# Designing a minibinder for a Jeotgalibacillus competence protein

Target sequence: MTYSLEHDYYISSTTLALLPAFDIRYQTVIHDLRGIFYSEKSMKTLLEEACLRCGSRMGGRLDAAKIMLSIRNKIPLIIDPFNGIYAFPTHSSKSRHNAWFFLAHIDQLKPHPDNPKQTLIYLHNGQYMIADCSYSTAKEQSIRTTLLYYRYSINPLRNNGPKDLYFK

Starting binder: MRIVEIRVSLALARRFARIFRAAGYHPTLMLYNRNGDPDDPSGYAILYILPSQAADKTAAEILADLRRAGRLSPDDDADD

Predicted structure:
Amino acid sequence: MTYSLEHDYYISSTTLALLPAFDIRYQTVIHDLRGIFYSEKSMKTLLEEACLRCGSRMGGRLDAAKIMLSIRNKIPLIIDPFNGIYAFPTHSSKSRHNAWFFLAHIDQLKPHPDNPKQTLIYLHNGQYMIADCSYSTAKEQSIRTTLLYYRYSINPLRNNGPKDLYFK
Amino acid sequence: MRIVEIRVSLALARRFARIFRAAGYHPTLMLYNRNGDPDDPSGYAILYILPSQAADKTAAEILADLRRAGRLSPDDDADD
């Protein structure tokens, strides 16, 4: 059980979720395999920094996903396809209740038993988080993000790696 | 200045989160249960509250305030 205040946090393969902190000082609560981190940076800033470290701006990645998936809102984000880092929002970017969940760590989704506006997001490590979105929304977002993962991680031109392995 | 931690049983976790939100808090909820089992007898949950939201009160003081306001029943148990 650990937390960190005023930490210079950077999104990585251990990032589980970004949630609004609803605080006068901290903008973002980060759930991470290492514990809870609180950041004075917005979720948008954290995501933008992660995208830039992987070679391009967040906006271009959202545009690509929007076209590829033929969707208009709550666009999932391609952050680092080499390391399998993809995330989806639960709400529009203008919503103060928006949160981002990272696909690689999600094992299972279940409707919240007492609240139809919430979803239980089960992790591979046996823990779970509560998302402030309906099960149908969480399911749709996870499917959208899985399609991005499949298409970006299995690109015919990029997945034609050492073709000499197939010329036996 | 330190984060307030309120430990509750898995069974009470979601109810406490709702009560705290209704009272104006924004707790971060962490759930610790084996294999995601909601009935894990060794499982528990922690609500994390930032110091500014707690107005520098301790967990015991916040729980006492909620009981005084009638938002917690006498049967609601929590550890600080």

All structures and binding changes described here are computed predictions, not experimental observations.

## Trial 1: R to N at position 21, P to G at position 38

Q: Does the binder benefit from losing a helix charge and loosening a loop?

A: It is predicted to bind more weakly, with no reliable placement. Neutral asparagine cannot keep R21's salt bridge to target D132, though the flexible glycine may also contribute.

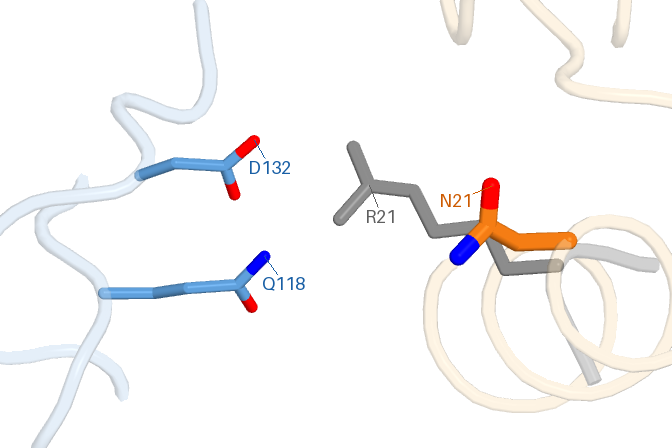
Binder R21 (old, gray) becomes N (new, orange) beside target Q118 and D132 (blue), overlaid on the earlier pose. These views use one predicted model apiece and draw its polar contacts as dashes; some don't hold up in repeat predictions, and the text doesn't count them.

## Trial 2: L to F at position 31

Q: What does an aromatic ring do in the binder's second strand?

A: The replacement is predicted to impair binding. L31 rests against target Y128 and I130; the variant's placement is uncertain, so contacts cannot explain the loss.

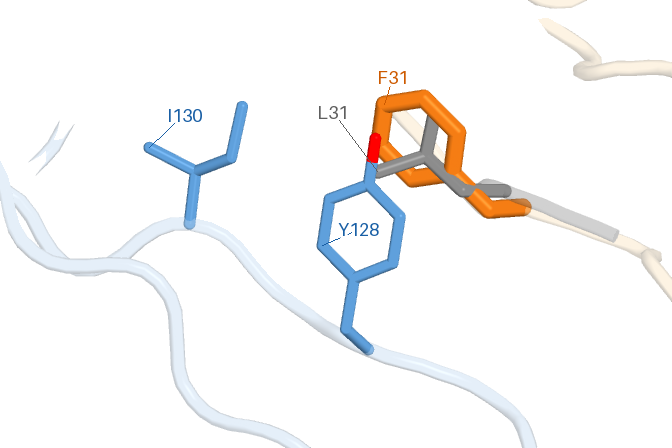
Binder L31 becomes F beside target Y128 and I130.

## Trial 3: R to N at position 7, R to Y at position 34, Y to I at position 44

Q: Do these strand and loop positions matter?

A: The variant scores below the working design and lacks a dependable pose. Binder R34 only grazes target G126, and the other two make no steady contact, leaving the cause unclear.

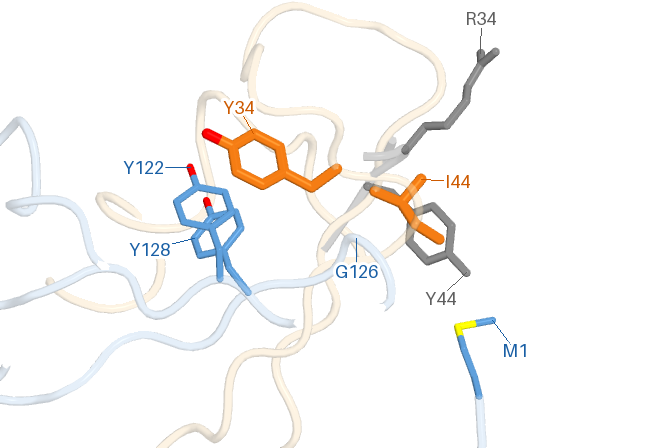
Binder replacements Y34 and I44 overlay the earlier pose near target M1, Y122, G126 and Y128.

## Trial 4: R to K at position 21, I to L at position 46, L to E at position 50

Q: How do two conservative replacements fare alongside a new loop charge?

A: Weaker binding is predicted, with no clear pose. Binder L50 lies against target D23, Y26 and Y38, where glutamate could repel the aspartate and suit the rings poorly.

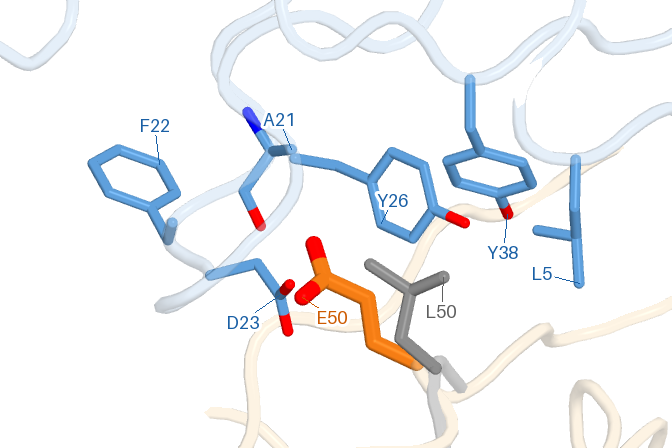
Binder replacement E50 overlays the earlier pose near target D23, Y26 and Y38.

## Trial 5: R to E at position 14, T to I at position 28

Q: What follows from reversing a first-helix charge and removing a second-strand hydroxyl?

A: This variant is predicted to bind far more tightly and becomes the working design. Binder E14 keeps the hydrogen bond to target H112, giving up arginine's bond to target Y128 and salt bridge to target D114. Binder I28 still meets target V29 and H31, perhaps fitting better because it is nonpolar. The pose shifts, bringing binder L10 against target Y128 and binder M30 against target M129. Neither replacement can be credited alone.

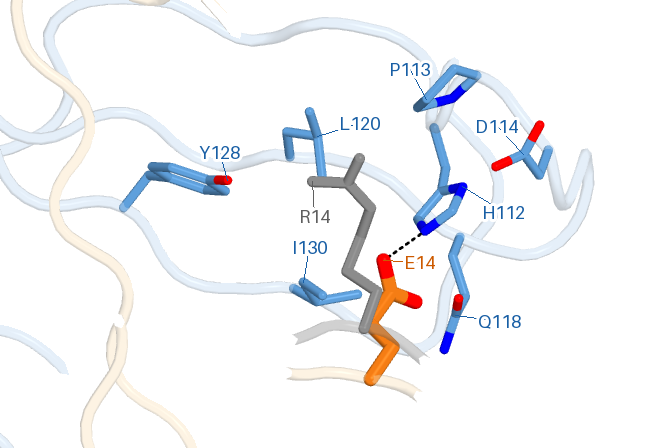
Binder R14 becomes E beside target H112, D114, Y128 and I130.

## Trial 6: L to A at position 29, L to K at position 31, L to F at position 50

Q: Can these strand and loop leucines be exchanged?

A: The result scores far below the working design and cannot be placed reliably. Binder L31 covers target Y128 and I130, a hydrophobic patch that probably disfavors charged lysine, although the other replacements may share responsibility.

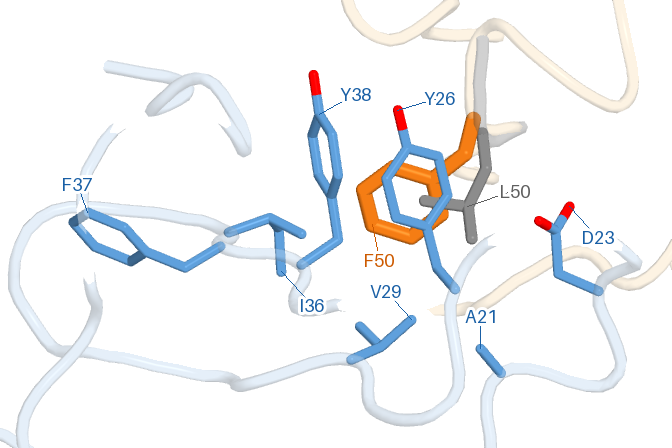
Binder replacement F50 overlays the earlier pose near target D23, Y26, V29 and Y38.

## Trial 7: E to K at position 5, I to Q at position 28, Q to V at position 53

Q: What happens when polarity is rearranged across two strands and a loop?

A: Binding is predicted to be much weaker. Binder Q28 gains a hydrogen bond to the backbone of target P20 but leaves target H31. Binder positions 5 and 53 lose their hydrogen bonds to target T2 and D23, respectively, and these losses may outweigh the gain.

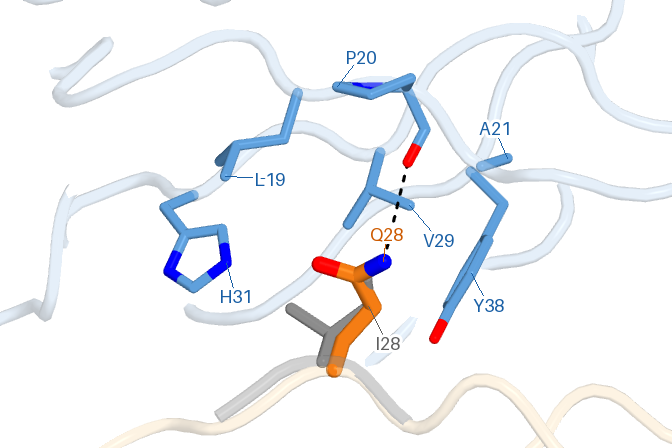
Binder I28 becomes Q beside target P20, V29 and H31.

## Trial 8: N to P at position 33

Q: Does proline suit the loop after the second strand?

A: It is predicted to improve binding and joins the working design. P33 keeps asparagine's contact with target Y128 and adds target G126. Its ring may also steady the loop.

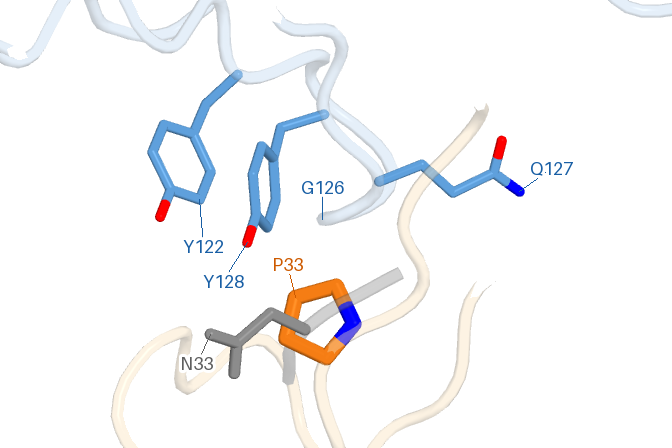
Binder N33 becomes P beside target G126 and Y128.

## Trial 9: I to R at position 28, L to V at position 29, L to R at position 50

Q: How does added positive charge fare in the second strand and a loop?

A: The combination is predicted to impair binding severely, leaving the pose unresolved. Binder I28 and L50 both touch target V29, whose largely nonpolar surroundings probably accommodate long, charged arginines poorly.

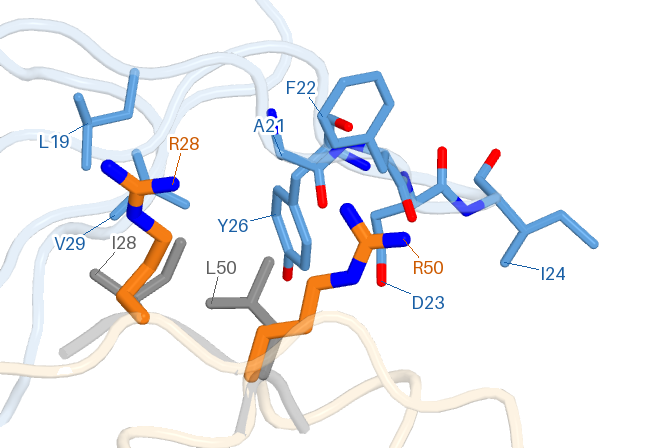
Binder replacements R28 and R50 overlay the earlier pose near target L19, D23, Y26 and V29.

## Trial 10: H to F at position 26, L to F at position 50

Q: What do two loop phenylalanines bring?

A: Much weaker binding is predicted, without a trustworthy pose. Phenylalanine cannot reproduce a side-chain hydrogen bond from binder H26 to the backbone of target F22, and it may be too bulky at position 50.

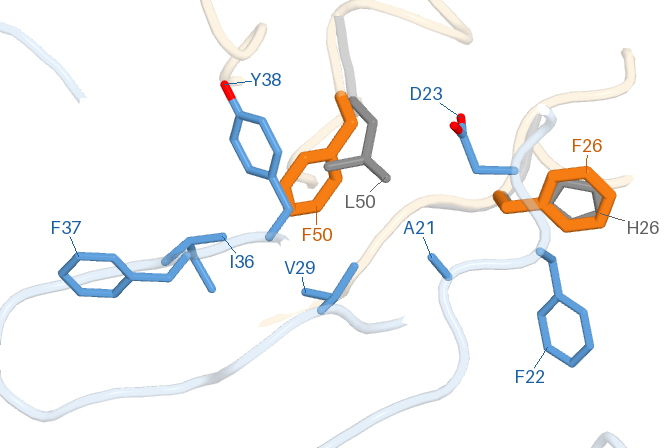
Binder replacements F26 and F50 overlay the earlier pose near target F22, D23 and Y38.

## Trial 11: E to R at position 14, Y to W at position 48

Q: What if the helix arginine returns while a third-strand ring grows?

A: The pair scores far below the working design, with no settled placement. It may disturb binder E14's hydrogen bond to target H112, binder Y48's fit against target I36, or both.

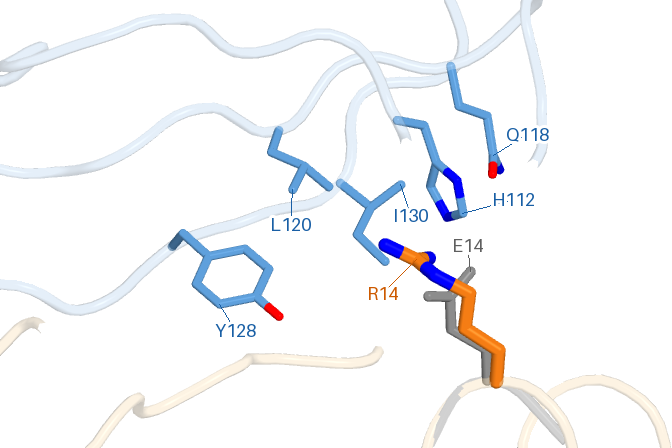
Binder replacement R14 overlays the earlier pose near target H112 and I130.

## Trial 12: I to V at position 28, L to F at position 31, L to P at position 50

Q: How do resized strand residues combine with a loop proline?

A: The variant is predicted to bind more tightly, and all three replacements enter the working design. Binder V28 retains target V29 and H31. Binder F31 preserves the backbone hydrogen bond to target Y128 and the packing against target Y128 and I130. Binder P50 stays against target Y26 and Y38, while binder I3 and P51 gain target L5. F31 scores lower alone in trial 2, so either its effect depends on context or its partners compensate.

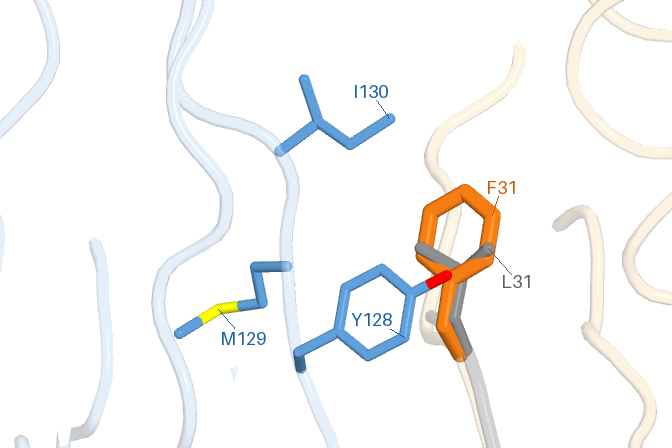
Binder L31 becomes F beside target Y128, M129 and I130.

## Trial 13: V to F at position 28

Q: Does a larger side chain suit this strand position?

A: It scores below the working design. Binder F28 reaches target L19, P20 and A21 but leaves target H31, and binder Q53 loses its hydrogen bond to target D23. The extra packing apparently fails to compensate.

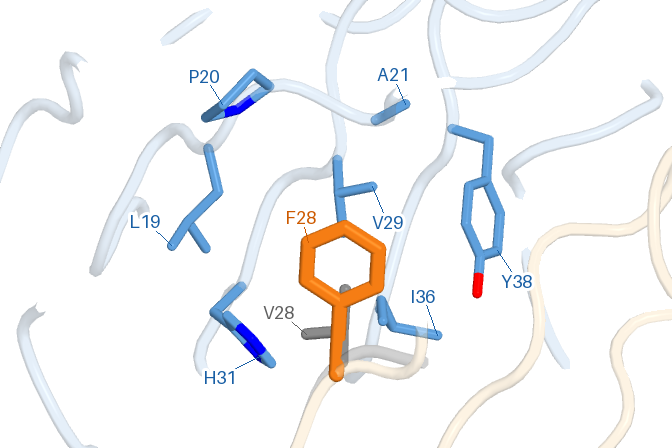
Binder V28 becomes F beside target L19, P20, A21, V29 and H31.

## Trial 14: Y to V at position 48

Q: What does shrinking this third-strand residue do?

A: It is predicted to impair binding greatly. Valine seems too short to reach target I36 as tyrosine does. The pose shifts, and binder I3 loses target L5 and I36.

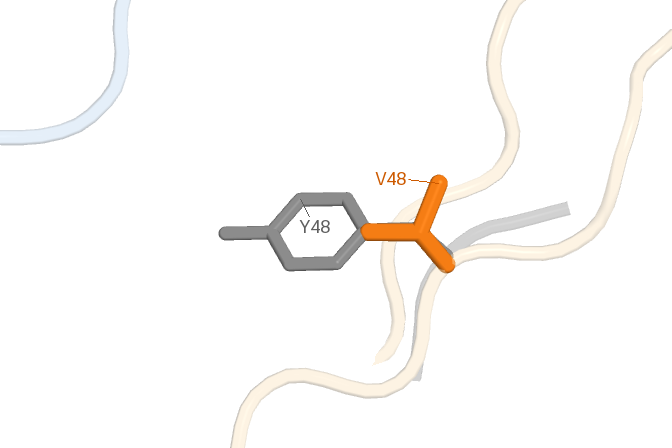
Binder Y48 becomes V, with the old binder overlaid on the new pose.

## Trial 15: F to S at position 31, Y to L at position 32

Q: How does the second strand fare with smaller side chains?

A: The variant is predicted to bind far more weakly, and its placement is uncertain. Small, polar serine probably leaves target Y128 and I130 uncovered, while leucine may not reproduce binder Y32's contact with target Q127.

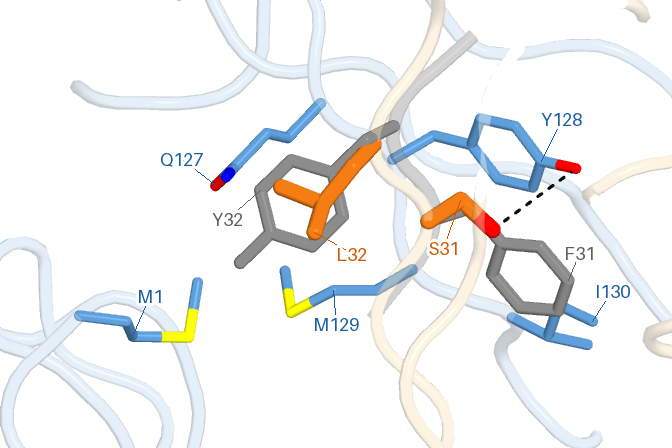
Binder F31 and Y32 become S and L beside target Q127, Y128 and I130.

## Trial 16: L to F at position 29, F to W at position 31, P to V at position 38

Q: What about larger strand residues and a loop valine?

A: Together they score far below the working design. Binder W31 adds target M129 and binder V38 settles against target Y128, but binder E14 and P33 lose some packing. The added bulk may displace these neighbors.

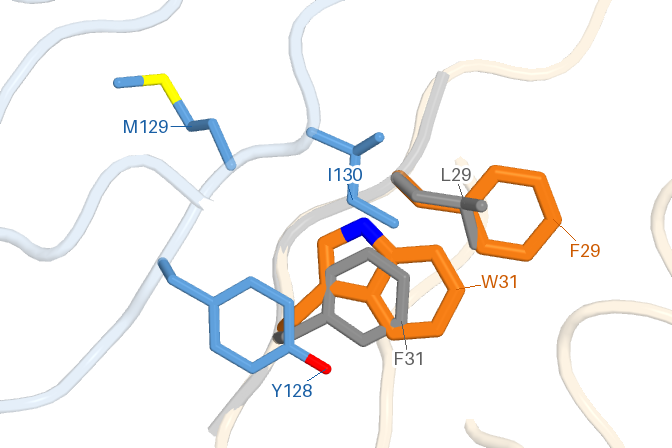
Binder L29 and F31 become F and W beside target Y128, M129 and I130.

## Trial 17: S to M at position 52

Q: Does a longer, nonpolar side chain suit this loop?

A: Far weaker binding is predicted, with no reliable pose. Binder S52 hydrogen-bonds to target D23, and methionine's lack of a hydroxyl is a likely cause.

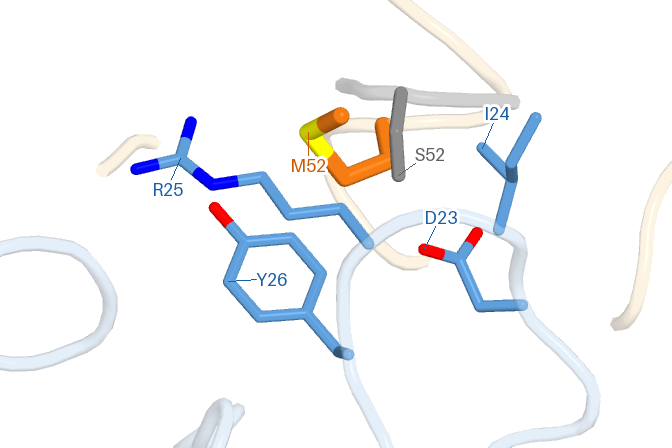
Binder replacement M52 overlays the earlier pose near target D23 and I24.

## Trial 18: F to W at position 31

Q: How does this strand tryptophan fare alone?

A: It scores far below the working design and cannot be placed with confidence. The double ring may be too large for the patch formed by target Y128 and I130, consistent with trial 16.

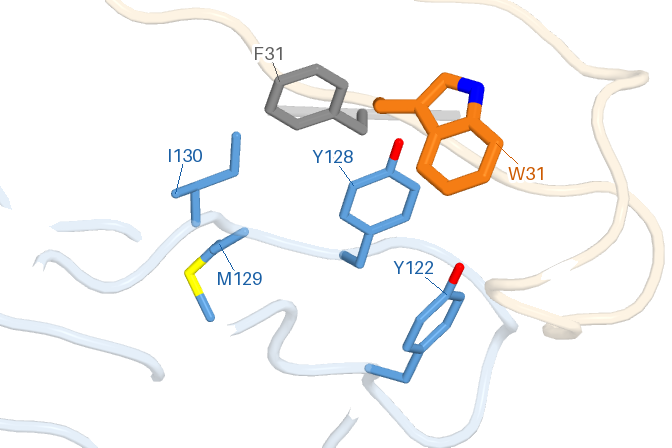
Binder replacement W31 overlays the earlier pose near target Y128 and I130.

## The resulting design

The best design comes from trial 12 and is predicted to bind far more tightly than the start. It carries the replacements E14, V28, F31, P33 and P50.

Final binder: MRIVEIRVSLALAERFARIFRAAGYHPVLMFYPRNGDPDDPSGYAILYIPPSQAADKTAAEILADLRRAGRLSPDDDADD

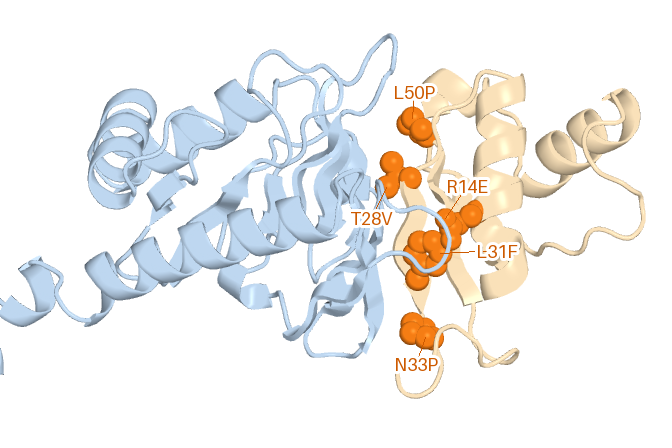
The final complex shows the target in pale blue, the binder in pale orange and the changed side chains as orange spheres.

## What this target wants from a binder

The predictions favor a binder strand that hydrogen-bonds to the backbone of target Y128 and carries carefully sized hydrophobic side chains. On the binder, that means valine or isoleucine at 28 against target V29 and H31, and leucine or, depending on context, phenylalanine at 31 against target Y128 and I130. They also favor proline at 33, tyrosine at 48 against target I36, and proline or leucine at 50 against target Y26 and Y38.

Around this core, the preferred designs keep polar partners: binder E14 for target H112, and binder S52 and Q53 for target D23.

Single replacements argue against binder F28, W31, V48 and M52. Charges at binder positions 28, 31 and 50 also look unfavorable, though that evidence comes only from combined replacements.